# Side-chain replacements in a minibinder against an MgsA ATPase domain

The target was an MgsA AAA+ ATPase C-terminal domain-containing protein from the bacterial candidate phyla.

Target sequence: MPRTTSGARITSAPPPTNPFCPRSWREGSIIKSTEASNIDAALYYLARMVEAGEDPLFIARRMVIFASEDIGMAQPTALVVANDVFRACEIIGYPECQLNLAHGTVYLAGCKKDRSSTNAFGEAMADVKKYGNLPIPLHLRNAPTKLMKDLGYAKDYKWSKDYVGPTTDKSLLPEELEGRKYYKKH

Starting binder: RRALREILEAIGDFILRLAFFLASGDDYDSYGDSDDDFGALVRRYSREELQRILEAAMDIYEEYRRRLR

All structures and outcomes here were computed, and none was tested by experiment.

## 1. D59Q

D59Q ranked higher than the starting design and became the incumbent, the best design so far. In binder helix 3, Asp59 had formed a salt bridge with target Arg48, which glutamine only grazed in a shifted pose. Binder Glu55 and Glu62 had also paired with that arginine, so another carboxylate may have been surplus.

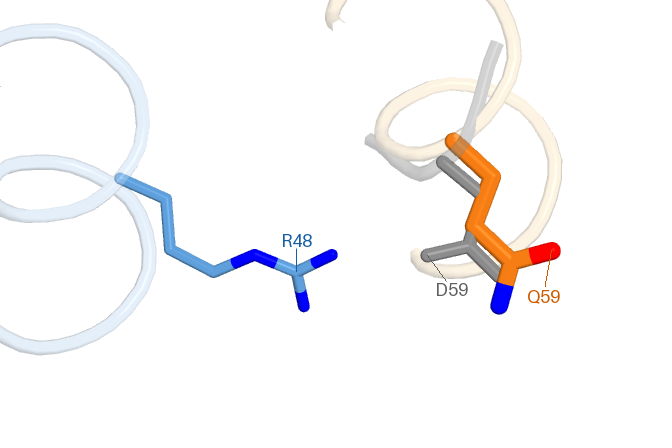
D59Q beside target Arg48, with the old side chain gray, the new one orange and target residues blue. The close-ups each come from a single predicted structure, whose polar contacts are dashed; a bond that most other predictions lack is treated as absent in the text.

## 2. F14L

F14L left the ranking essentially unchanged, and the incumbent stayed. Neither phenylalanine nor leucine at this helix 1 position made lasting contact with the target.

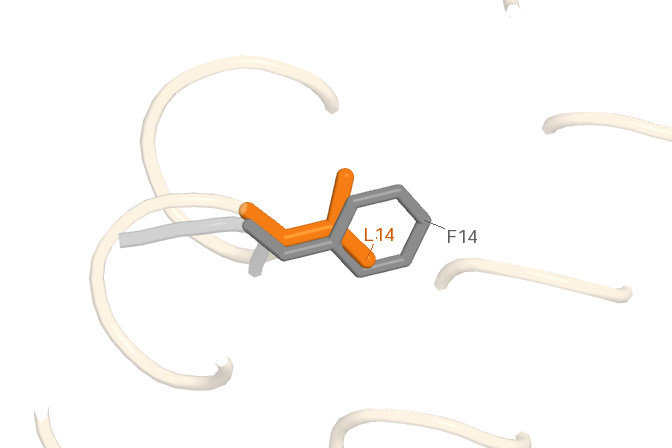
F14L, with no target residue near enough to draw.

## 3. E55R

E55R was predicted to bind far worse and was discarded. Glu55, in helix 3, had hydrogen-bonded to target Tyr45 and formed a salt bridge with target Arg48. The variant could not be placed reliably, but repulsion between the arginines is a plausible cause.

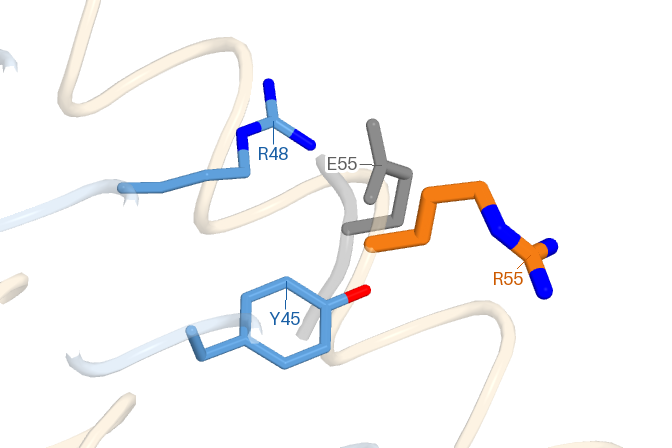
E55R with target Tyr45 and Arg48.

## 4. A19M

A19M came out ahead in the prediction and was carried forward. Ala19, in helix 1, had scarcely reached target Ala42, whereas methionine lay against both Ala42 and Tyr45. The added nonpolar packing apparently outweighed the loss of polar links from binder Arg17 to target Asp70 and from binder Ser34 and Asp36 to target Arg115.

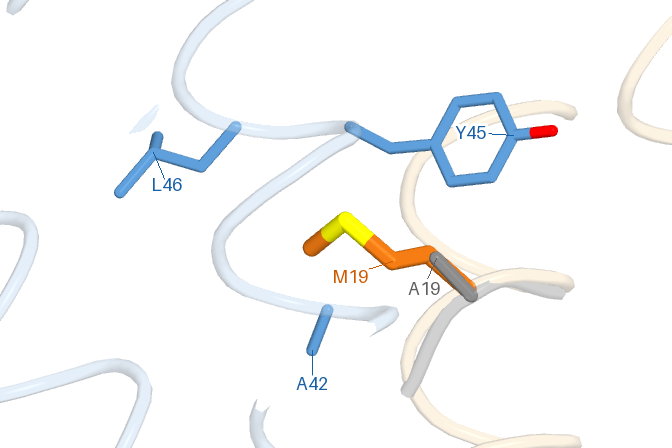
A19M with target Ala42, Tyr45 and Leu46.

## 5. R17D

The prediction placed R17D level with the incumbent, which was retained. Arg17, in helix 1, had paired with target Glu69 while lying near the like-charged target Arg115. Aspartate paired with target Arg62 instead, an apparently even exchange of salt bridges.

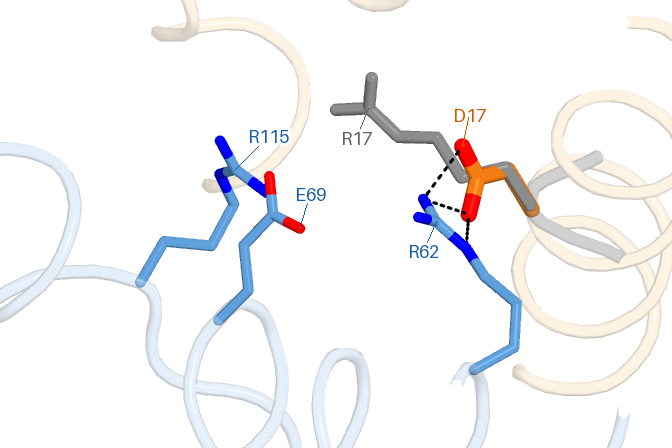
R17D with target Arg62, Glu69 and Arg115.

## 6. S24D and M58S

Together, S24D and M58S ranked far lower and were dropped. At loop position 24, a hydrogen bond to target Lys113 became a salt bridge. In helix 3, Met58 had rested on target Tyr45, Arg48 and Met49, of which serine reached only Tyr45. Lost packing is a likely cause, although neither replacement was tested alone.

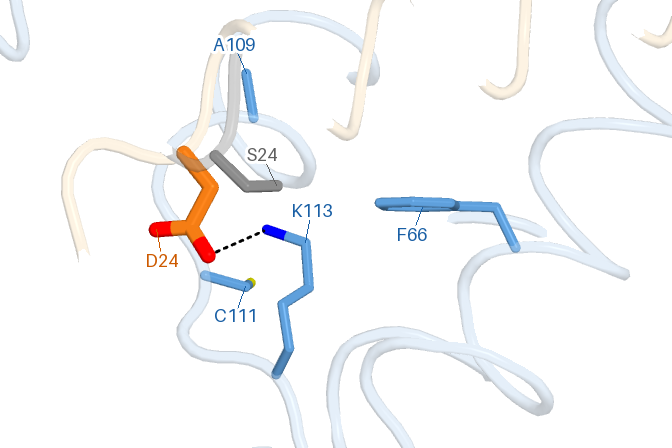
S24D with target Phe66, Ala109, Cys111 and Lys113.

## 7. D27Q

D27Q made no appreciable difference to the ranking and was not kept. Neither side chain at this loop position engaged the target consistently, and binder Ser30 lost its packing against target Arg115 without evident cost.

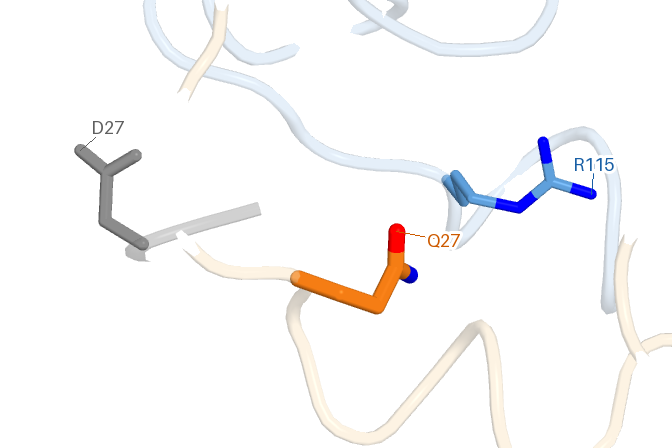
D27Q near target Arg115, with the old binder superimposed on the new pose.

## 8. L22Y and E55D

The combination of L22Y and E55D was greatly inferior by the score and was set aside. Leu22, in helix 1, had only brushed target Asn38, while tyrosine lay against target Ala41 in a shifted pose. Asp55 kept the hydrogen bond to target Tyr45 but lost the salt bridge to Arg48. The shorter acid may have lacked reach, though the tyrosine could also have contributed.

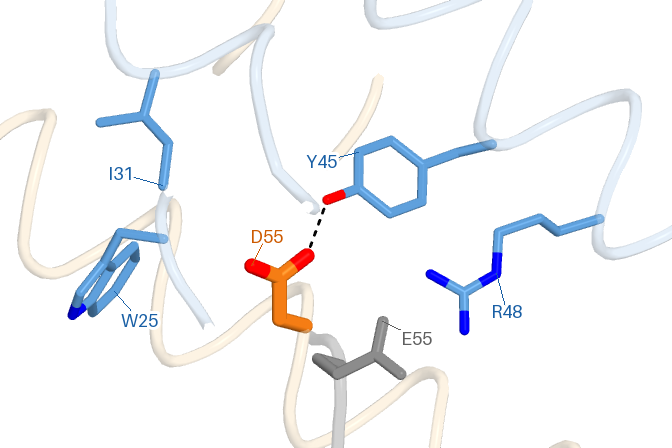
E55D with target Trp25, Ile31, Tyr45 and Arg48.

## 9. L22E

L22E was predicted to bind worse, so the incumbent stood. Leucine's marginal contact with target Asn38 gave way to a backbone hydrogen bond, with no partner evident for the new charge. The contacts did not explain the decline.

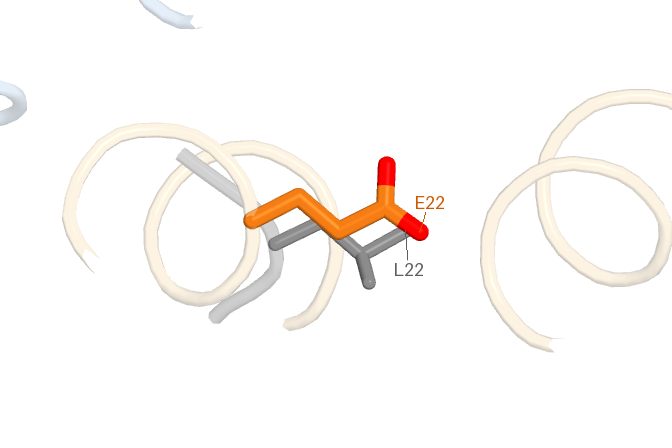
L22E, with no target residue within drawing range.

## 10. L22G and A23I

L22G with A23I roughly tied with the incumbent and was not adopted. Ala23, in helix 1, had packed against target Asn38 and made a backbone hydrogen bond to it, whereas Gly22 and Ile23 merely skimmed that residue. The pose shifted, and new contacts from binder Arg17 to target Phe66 and Asp70, and from binder Met19 to target Leu46, may have compensated.

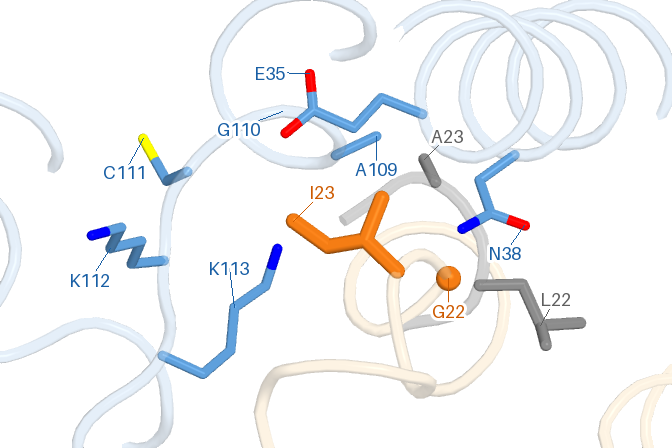
A23I and L22G near target Glu35, Asn38 and Ala109 to Lys113, with the old binder superimposed on the new pose.

## 11. E9I

With E9I the ranking hardly moved, and the incumbent remained. Glutamate and isoleucine both leaned on target Phe58 from helix 1, so greater hydrophobicity there brought no evident benefit.

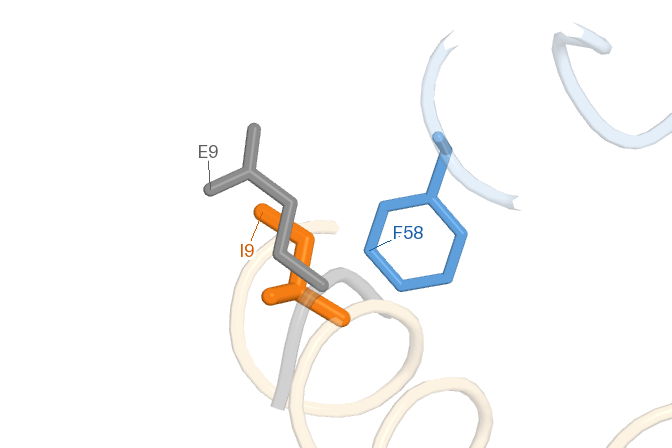
E9I beside target Phe58.

## 12. D13Y

D13Y came out behind in the prediction and was discarded. Asp13, in helix 1, had formed a salt bridge with target Arg62. Tyrosine packed against target Arg62 and Ile65 and hydrogen-bonded to Glu69, but the pose shifted and binder Leu16 left target Phe58. The compact acid seemed the better match for the arginine.

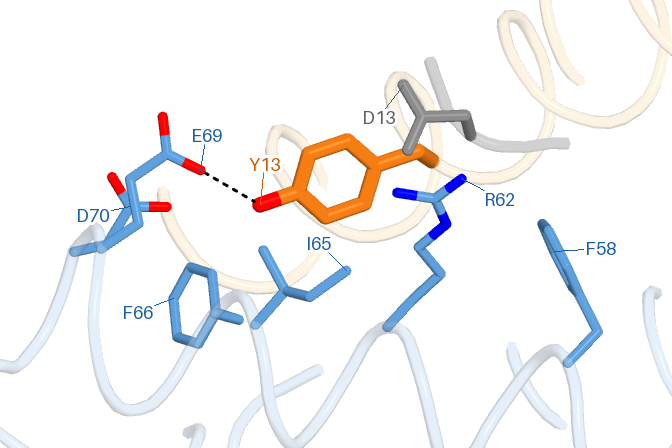
D13Y with target Phe58, Arg62, Ile65, Phe66, Glu69 and Asp70.

## 13. Y61K

Y61K ranked much lower and was dropped. From helix 3, Tyr61 had covered target Met49 and Ala52 and hydrogen-bonded to target Glu54. No dependable pose emerged for the variant. Lysine could in principle pair with the glutamate, but presumably could not replace the ring's packing.

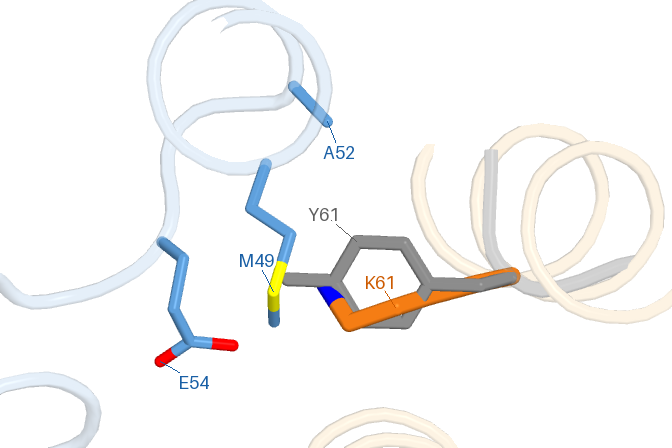
Y61K with target Met49, Ala52 and Glu54, the variant superimposed on the earlier design's pose.

## 14. F20I

F20I was inferior by the score, and phenylalanine stayed. Phe20, in helix 1, had nestled among target Met63, Phe66, Thr105 and Leu108. Isoleucine gained Ala109 but lost Met63 and Thr105, suggesting that a shorter, branched side chain filled this largely hydrophobic site less well.

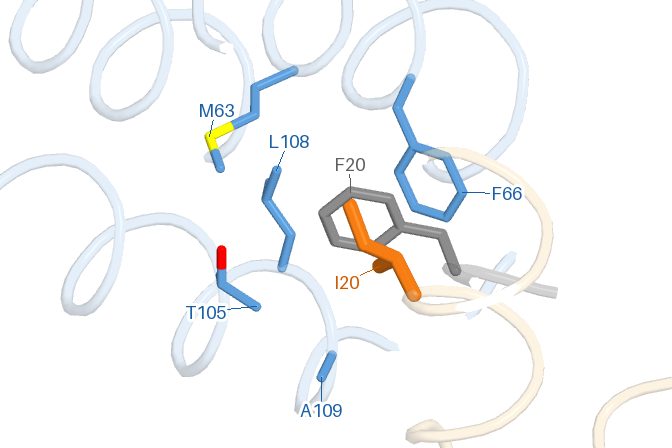
F20I with target Met63, Phe66, Thr105, Leu108 and Ala109.

## 15. E48L and L54A

The helix 3 pair E48L and L54A was predicted to bind worse and was not retained. Binder position 48 had no persistent target contact before or after. Binder Leu54 had packed against target Tyr45, which alanine hardly reached in the shifted pose. That loss is the likelier cause, although it was not isolated.

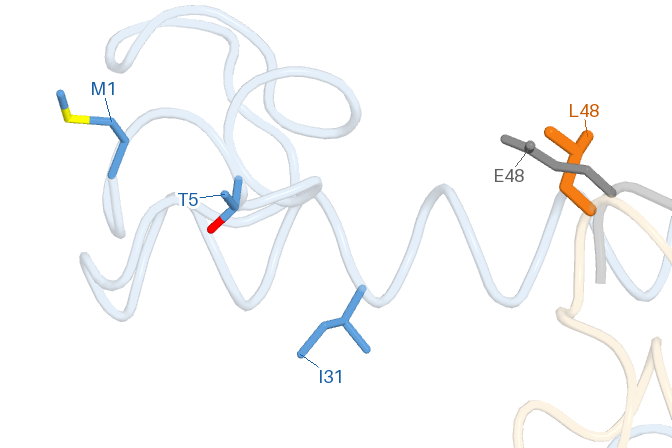
E48L with target Met1, Thr5 and Ile31.

## 16. L54Y

L54Y fell far behind the incumbent in the prediction and was discarded. Like leucine, tyrosine lay against target Tyr45, while binder Tyr31 lost its hydrogen bond to target Asp70. The ring may have been too bulky, but the contacts did not account for so large a drop.

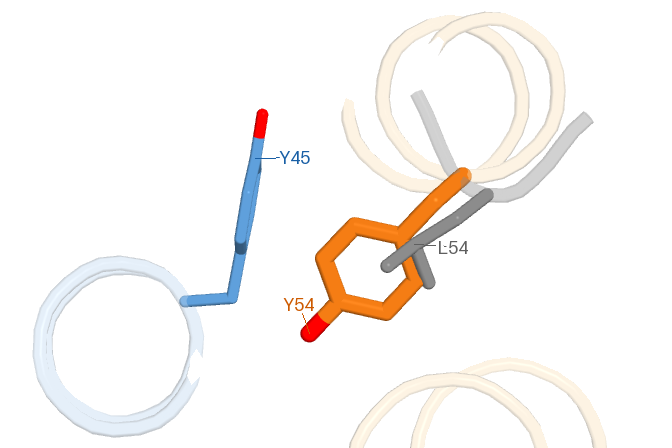
L54Y beside target Tyr45.

## 17. A23G and Q51W

A23G with Q51W ranked higher and became the incumbent. Gly23 gave up alanine's packing and backbone hydrogen bond with target Asn38, touching that region only lightly. In helix 3, Gln51 had lacked a stable contact in the previous incumbent, whereas tryptophan hydrogen-bonded to target Asn38 and packed against Asn38, Ala41 and Tyr45. Binder Arg17 also gained target Phe66 and Asp70, and binder Met19 gained target Leu46. The broad indole ring offers a plausible explanation, but neither replacement can be credited alone.

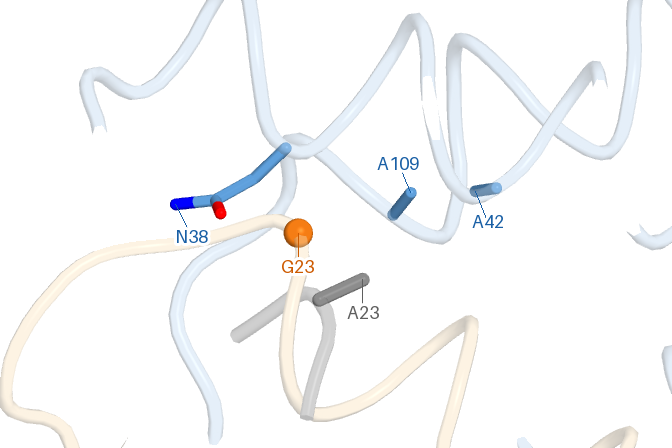
A23G with target Asn38, Ala42 and Ala109.

## 18. E9N

E9N was about equal to the incumbent by the score and was not adopted. Asparagine rested on target Phe58 as glutamate had, again suggesting a tolerant position. Binder Met19 lost contact with target Ala42, and binder Trp51 its hydrogen bond to target Asn38, without a clear penalty.

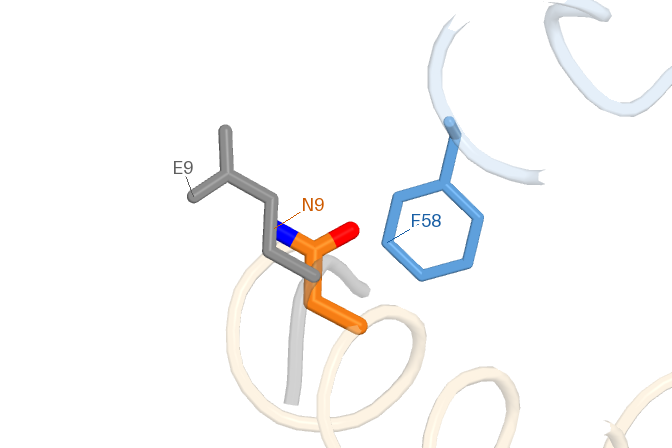
E9N beside target Phe58.

## The best design and what the predictions favor

The best design came from step 17 and carried A19M, A23G, Q51W and D59Q. It ranked far higher than the start, and its interface was predicted with confidence.

Final binder: RRALREILEAIGDFILRLMFFLGSGDDYDSYGDSDDDFGALVRRYSREELWRILEAAMQIYEEYRRRLR

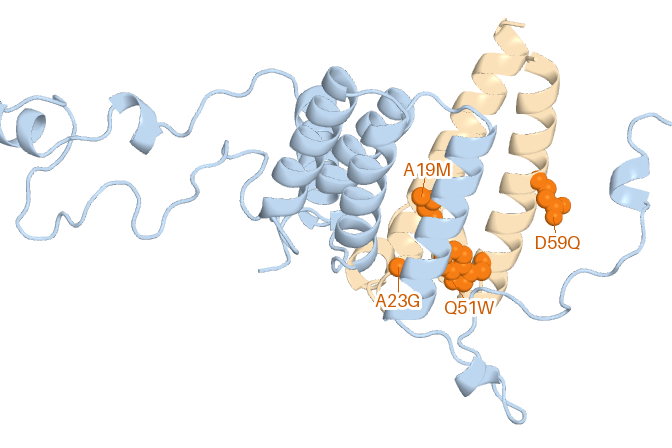
The final complex, with the target pale blue, the binder pale orange and side chains that differ from the start shown as orange spheres.

The predictions favored substantial nonpolar side chains against the target's helices. In binder helix 1, these were methionine at 19, against target Ala42, Tyr45 and Leu46, and phenylalanine at 20, against target Met63, Phe66 and Thr105. In helix 3, Trp51, Leu54 and Met58 gathered around target Tyr45, although the evidence for Trp51 and Met58 came from paired replacements. Binder Tyr61 supplied both a ring for target Met49 and a hydroxyl for target Glu54.

Acids were favored where they met target arginines: binder Asp13 at Arg62 and binder Glu55 at Arg48. Binder position 59, however, did better with neutral glutamine, and positions 9, 14, 17 and 27 tolerated the replacements tried.

The predictions argued against a positive charge at binder position 55, lysine at 61, tyrosine at 13 or 54, glutamate at 22 and isoleucine at 20. Less certainly, they also disfavored shortening the side chains at 54, 55 and 58, which faced the target's Tyr45 surface.